Designing a minibinder against a Tannerella forsythia DUF6633 family protein

Target sequence: MCRDEDRIFDRDQTESFPSLNRIRLAFGAETSETLVFLHLKDFCNAEGIKNYNPIQMQDIGEVITSEYGFINVGELAVFFRKLKAGKYGRTFGNSLQCTAITGALNEFLAYRSREIDRIEQRKREAERNKLFEIKEQTDQKQ

Starting binder, 81 residues: MSKLEERIEDLAELQREFAERGPKEIAKKIKRFVGVLYHVDDILRNNPDDEEIDEAAEKLERKLEELEEEAEEELEEEEEE

The predicted pose of the binder on its target:
Amino acid sequence: MCRDEDRIFDRDQTESFPSLNRIRLAFGAETSETLVFLHLKDFCNAEGIKNYNPIQMQDIGEVITSEYGFINVGELAVFFRKLKAGKYGRTFGNSLQCTAITGALNEFLAYRSREIDRIEQRKREAERNKLFEIKEQTDQKQ
Amino acid sequence: MSKLEERIEDLAELQREFAERGPKEIAKKIKRFVGVLYHVDDILRNNPDDEEIDEAAEKLERKLEELEEEAEEELEEEEEE
């Protein structure tokens, strides 16, 4: 079964879902960090988190960009959606903590790996089914 | 349609033109930035009264303007050759 968001975890869709590293290299570190900041601020607004400062927000953005730069922009959005949905617990209280974010990101990486594997298996099954259909058509002609 | 949505659609049309006629490297750069801008647009819609989000989005819009200028320069250079 193919879902619309399956493309986010498809390793063959890199141009449509660039990694944070690719954004940094193409457009500079400020661009990738600004995107992470937007997600962090959106999350804080959604959760009512008000006890933070610009230096703390910048530090978290830099950590995500440097340590998790291999995730793509779509995966980043999925992560924050799941974080808002409470999938990784509620450890923030009224403050934003870098270790809580990175801990949740590490849990997300396990989910990401499973989705990547599922999409790759779907592709292999589709390739085998296509080859089987070609062989059937050829055998029927003979 | 928001002003950013219109800019995103204009940029996507430019990307298709460059993928057909122009330098493929600039077309790839445009496509990557379009992907970023869709996420920015979603966040702006969710937060209509947040000045910090507006300021951050403006930084990315300035980067969009730089990308458009780069695309114009690349097209002009190809016409001269």

The site is mostly helical. The binder's second helix runs from target Pro18 and Phe27 to Leu38 and Asp42, the following loop meets target Lys41 and Asn45, and the third helix returns past target Leu38, Thr34 and Thr31.

All structures and binding outcomes here are computed, and none has been measured. Each variant edits the template, meaning the best binder so far, initially the starting sequence.

1. Is lysine 29 to phenylalanine with leucine 60 to methionine predicted to bind more strongly, more weakly or the same? Result: Far more weakly. In the template, Lys29 in helix 2 rests against target Phe27, and Leu60 in helix 3 against target Thr31 and Thr34. The variant has no reliable placement, and neither edit can be blamed alone.

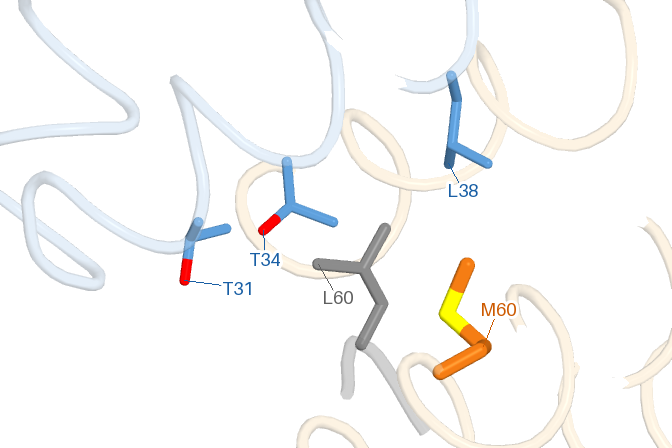
Leucine 60 to methionine on the template's pose, with the old side chain gray, the new one orange, and target Thr31, Thr34 and Leu38 blue. Only one of the repeated predictions is pictured each time, with dashes for its possible hydrogen bonds; the text goes by what most predictions agree on, which may be fewer bonds.

2. What is lysine 63 to valine likely to do to binding? Result: Likely diminish it greatly. Binder Lys63, in helix 3, only grazes target Phe27 and Thr31, yet with valine the docking becomes uncertain. Such light contacts do not explain the loss.

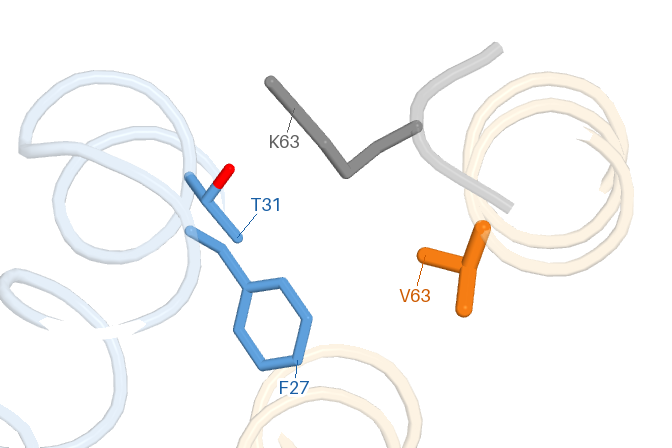
Lysine 63 to valine on the template's pose, near target Phe27 and Thr31.

3. Could isoleucine 43 to valine, aspartate 50 to isoleucine, glutamate 52 to aspartate and leucine 60 to alanine boost binding? Result: No, predicted binding falls sharply. Template Ile43 lies against target Leu38, Asp42 and His39, while binder Asp50 and Glu52 form salt bridges with target Lys41. No dependable complex emerges, perhaps because the edits shrink two packing side chains and remove a charge.

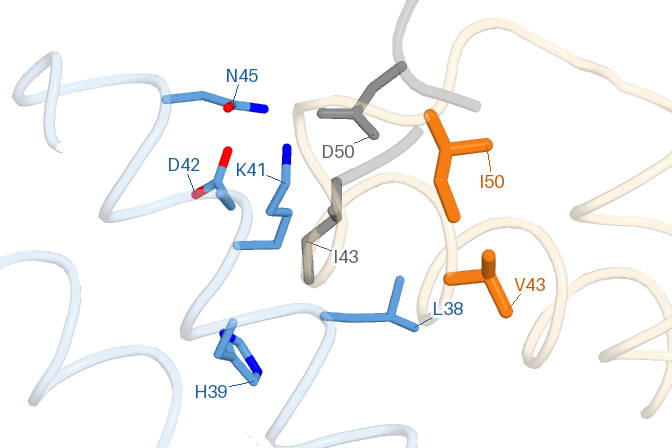
Isoleucine 43 to valine and aspartate 50 to isoleucine on the template's pose, near target Leu38, Lys41 and Asp42.

4. Is combining phenylalanine 33 to glutamine, isoleucine 53 to phenylalanine, alanine 57 to leucine and lysine 63 to arginine a predicted improvement or regression? Result: A large regression. Template Phe33 touches target Phe27, and binder Ile53 and Ala57 sit by target Leu38. Lost aromatic packing and crowding are plausible causes, but the variant's placement is too uncertain to tell.

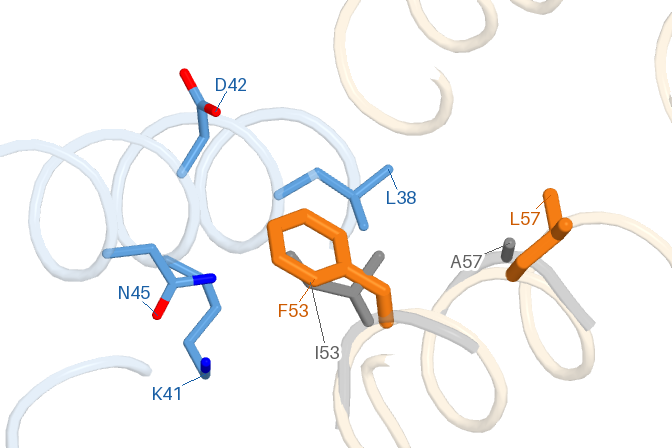
Isoleucine 53 to phenylalanine and alanine 57 to leucine, near target Leu38 and Lys41.

5. What do lysine 29 to tyrosine, isoleucine 43 to glutamine, asparagine 47 to aspartate and aspartate 50 to asparagine do to predicted affinity? Result: They reduce it greatly. In the template's loop, Asn47 hydrogen-bonds to target Asp42 and Asn45. The new contacts are unresolved, but binder Asp47 could repel target Asp42, and a neutral residue 50 cannot keep the salt bridge to target Lys41.

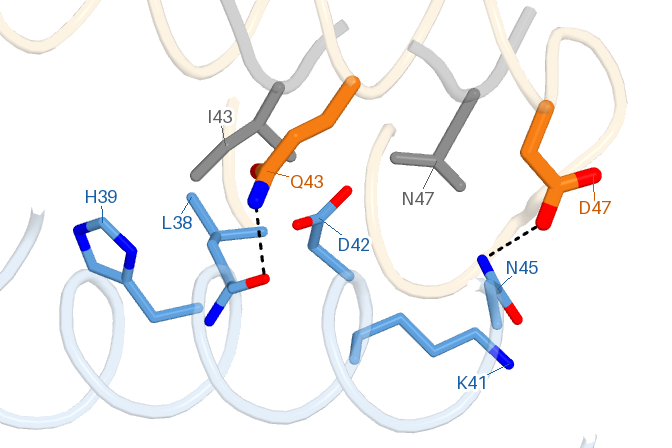
Isoleucine 43 to glutamine and asparagine 47 to aspartate, near target Leu38, Asp42 and Asn45.

6. Is isoleucine 53 to lysine with lysine 63 to alanine modelled as stronger, weaker or unchanged? Result: Much weaker. Template Ile53 nestles against target Leu38 and Lys41, where a positive charge would probably fit poorly. The variant finds no convincing position, and either edit may be responsible.

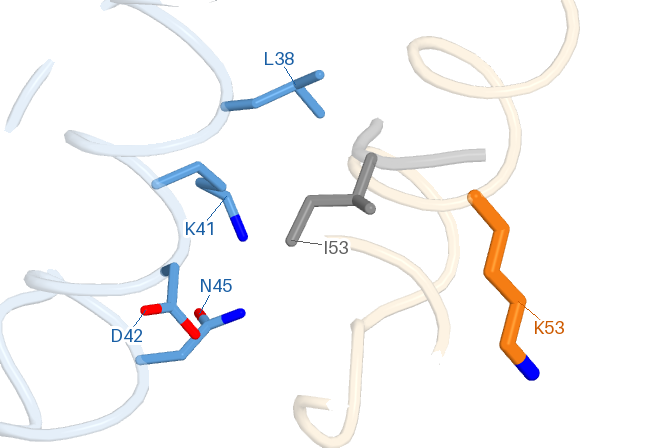
Isoleucine 53 to lysine on the template's pose, near target Leu38 and Lys41.

7. What are glutamate 52 to alanine and leucine 60 to glutamate likely to do to binding? Result: Likely diminish it severely. The first removes a charged partner of target Lys41, and the second puts an acid where leucine met target Thr31 and Thr34. Either might explain why no clear binding mode remains.

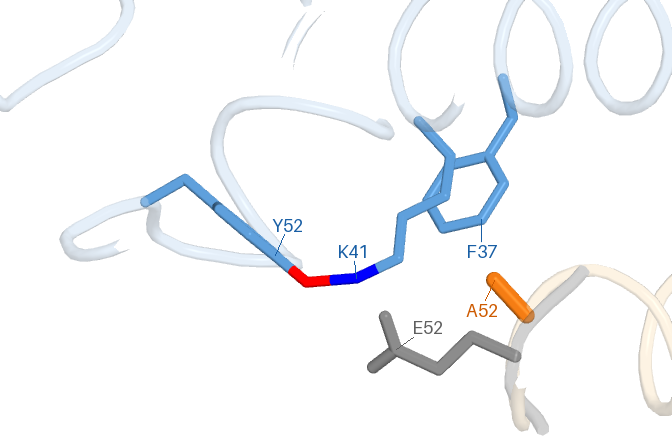
Glutamate 52 to alanine, near target Phe37, Lys41 and Tyr52.

8. Could aspartate 50 to glutamate boost binding? Result: No, binding likely stays level. The longer loop residue keeps its packing and salt bridge with target Lys41 but loses the hydrogen bond to target Asn45, suggesting that this bond is dispensable. The template retains aspartate.

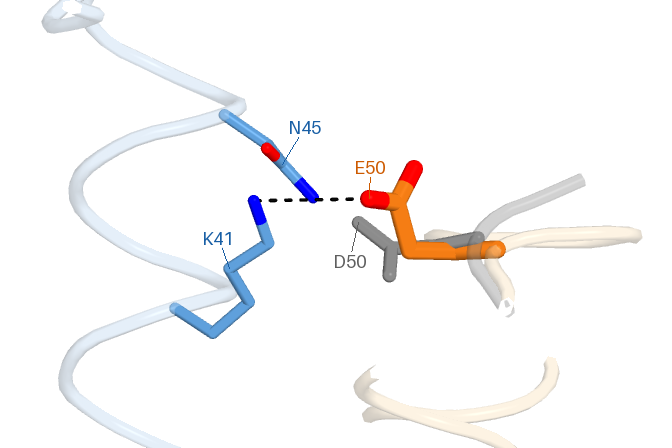
Aspartate 50 to glutamate, near target Lys41 and Asn45.

9. Is leucine 60 to asparagine a predicted improvement or regression? Result: A large regression. Leucine sits snugly on target Thr31 and Thr34, whereas asparagine only brushes them and target Leu38. New packing between binder Lys59 and target Glu30 does not compensate. This single edit suggests that position 60 needs well-fitted nonpolar contact, which threonine methyl groups can offer.

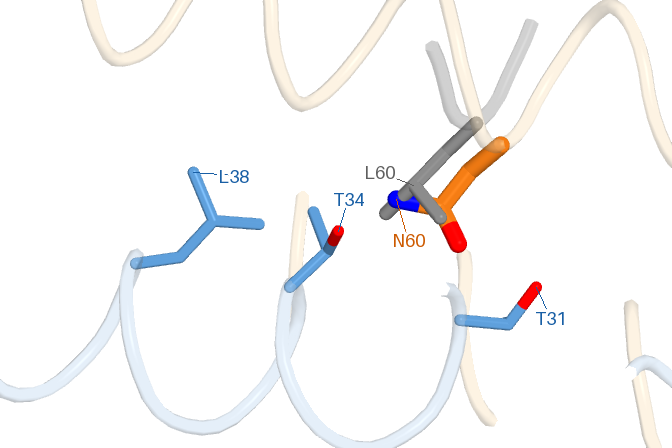
Leucine 60 to asparagine, near target Thr31, Thr34 and Leu38.

10. What does lysine 63 to leucine do to predicted affinity? Result: It reduces it sharply. Lysine's faint contacts with target Phe27 and Thr31 again give way to uncertain docking. Leucine suits helices better than valine, so their shared outcome may reflect loss of the long, charged side chain.

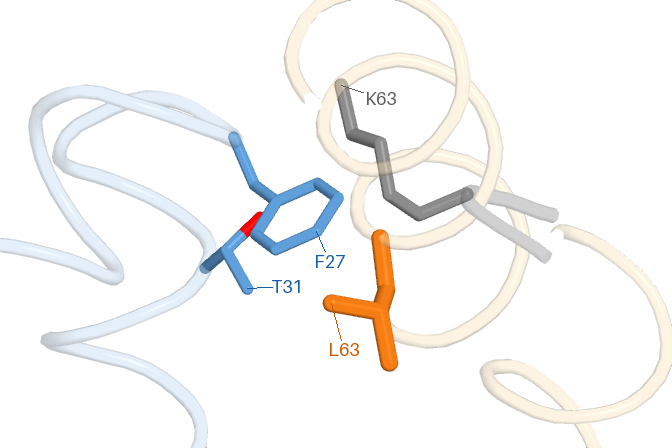
Lysine 63 to leucine on the template's pose, near target Phe27 and Thr31.

11. Is isoleucine 53 to tyrosine predicted to be stronger, weaker or unchanged? Result: Far weaker. Isoleucine fits against target Leu38 and Lys41, while the tyrosine variant cannot be placed reliably. Its ring may be too bulky for this space.

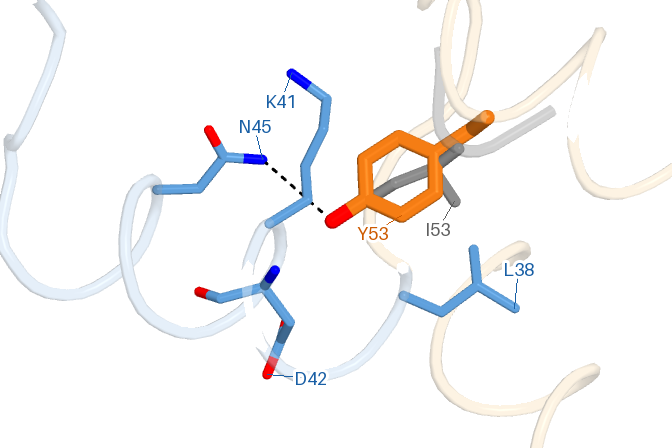
Isoleucine 53 to tyrosine, near target Leu38 and Lys41.

12. What is isoleucine 43 to lysine likely to do to binding? Result: Likely little or nothing. Lysine preserves packing with target Leu38, His39 and Asp42 and adds a salt bridge to that aspartate, but approaches the positive target Lys84. Binder Glu52 gains contacts with target Phe37 and Tyr52, while binder Val36 loses target Leu35. Gains and costs may cancel, and the template keeps isoleucine.

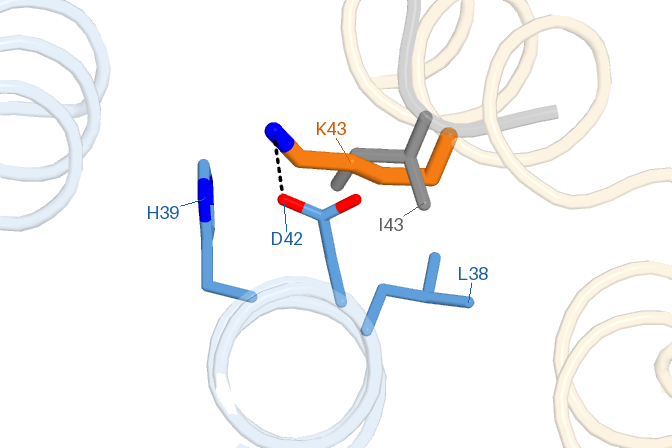
Isoleucine 43 to lysine, near target Leu38, His39 and Asp42.

13. Could isoleucine 43 to methionine, asparagine 46 to aspartate, asparagine 47 to glutamate and glutamate 52 to aspartate boost binding? Result: No, predicted binding drops steeply. Template Asn46 skims target Asp42, and binder Asn47 hydrogen-bonds to it. Two new acids could repel that aspartate, although four edits and no trustworthy complex leave the cause open.

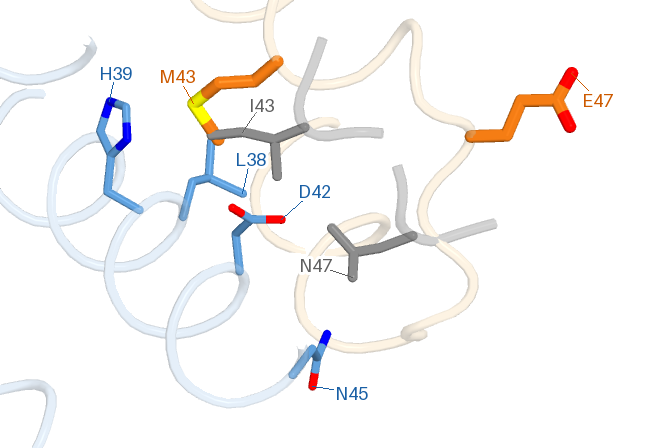
Isoleucine 43 to methionine and asparagine 47 to glutamate, near target Leu38, Asp42 and Asn45.

14. Is arginine 32 to methionine with glutamate 55 to alanine a predicted improvement or regression? Result: An improvement, and both edits enter the template. Binder Arg32, in helix 2, pairs with target Glu15 but lies near the like-charged target Arg22. Methionine gives up the salt bridge, keeps packing with target Pro18 and Arg22, and reaches target Phe27. Less repulsion and more nonpolar contact may help. Binder position 55 has no steady contact before or after, but its contribution is not isolated.

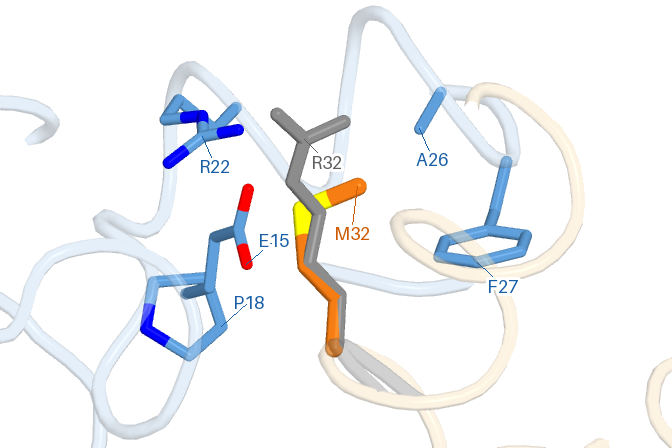
Arginine 32 to methionine, near target Glu15, Pro18, Arg22 and Phe27.

15. What does glycine 35 to alanine do to predicted affinity? Result: It raises it, and the edit is carried forward. Glycine hardly reaches target Ser16, whereas alanine's methyl group rests on target Pro18. Alanine may also steady the binder's second helix.

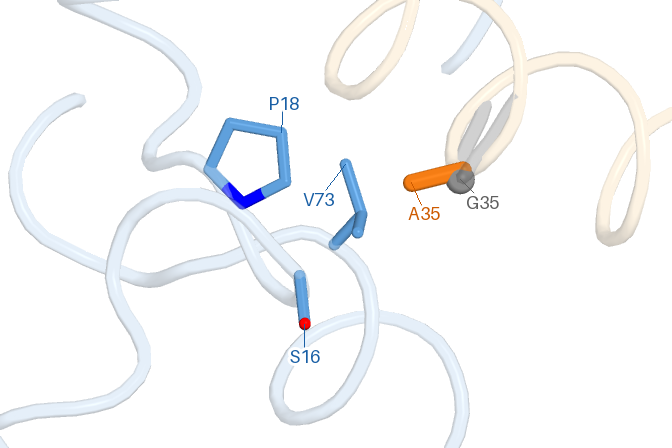
Glycine 35 to alanine, near target Ser16, Pro18 and Val73.

16. Is combining lysine 28 to asparagine, lysine 29 to threonine, leucine 60 to tryptophan and lysine 63 to arginine modelled as stronger, weaker or unchanged? Result: Weaker, so the template stands. Binder positions 28 and 29 keep their partners, but Trp60 holds only target Thr31, losing Thr34. Binder Arg63 gains packing with target Phe27, while binder Met32 and Leu67 lose theirs, and binder Ile43 parts from target Asp42. The larger side chains may shift the interface.

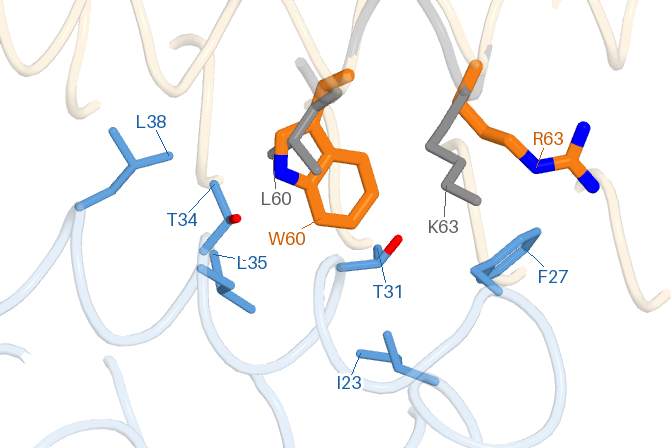
Leucine 60 to tryptophan and lysine 63 to arginine, near target Phe27, Thr31 and Thr34.

17. What are lysine 3 to arginine, asparagine 46 to arginine, lysine 59 to isoleucine and leucine 60 to isoleucine likely to do to binding? Result: Likely enhance it, and all four are kept. Binder Arg46 turns a glancing contact with target Asp42 into a salt bridge, despite nearby target Lys84. Binder Ile59 leans on target Glu30, which the current template's lysine scarcely reaches. Binder Ile60 retains target Thr31 and Thr34, binder position 3 still makes no steady contact, and binder Val36 loses target Leu35. No single edit can take the credit.

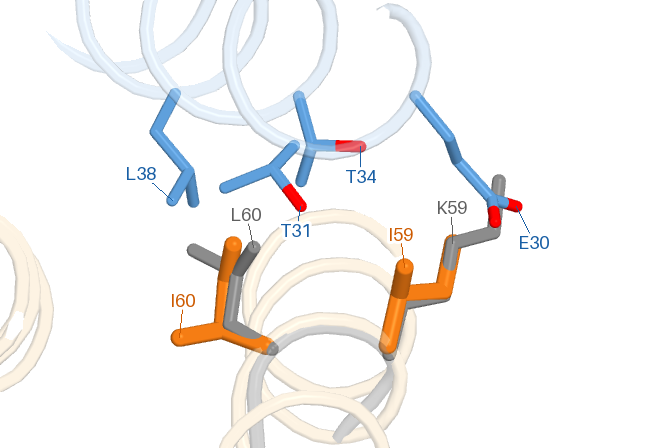
Leucine 60 to isoleucine and lysine 59 to isoleucine, near target Glu30, Thr31 and Thr34.

Variant 17 is the best overall and is predicted to bind far better than the start. It carries the edits of variants 14, 15 and 17.

Final binder: MSRLEERIEDLAELQREFAERGPKEIAKKIKMFVAVLYHVDDILRRNPDDEEIDAAAEIIERKLEELEEEAEEELEEEEEE

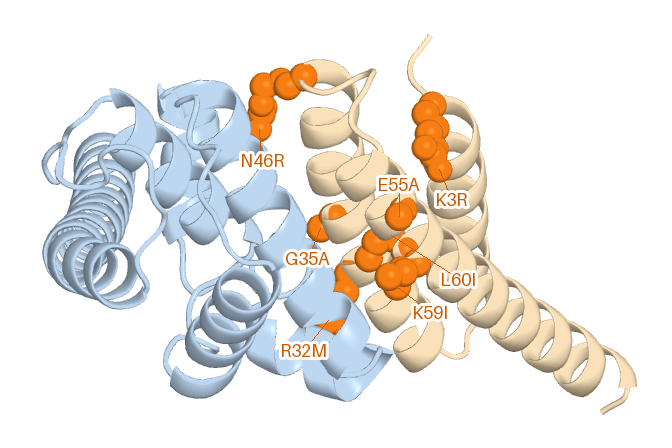
The final complex, with the target pale blue, the binder pale orange and side chains that differ from the start as orange spheres.

The predictions favor a closely fitted, largely nonpolar face across two helices. In helix 2, binder Met32, Phe33, Ala35 and Val36 cover target Pro18, Ile23 and Phe27, while binder Val40 and Ile43 meet target Leu38. Lysine is also tolerated at 43. In helix 3, binder Ile53 and Ala56 flank target Leu38, binder Ile59 meets target Glu30, and leucine or isoleucine at 60 covers target Thr31 and Thr34.

Around that face, they favor binder acids at 50 and 52 for target Lys41, binder Arg46 and Asn47 for target Asp42, and a retained lysine at 63. Single edits argue against asparagine at 60, tyrosine at 53, and valine or leucine at 63. Combined edits suggest, less firmly, avoiding acids beside target Asp42 and very small, charged or bulky side chains at binder position 60.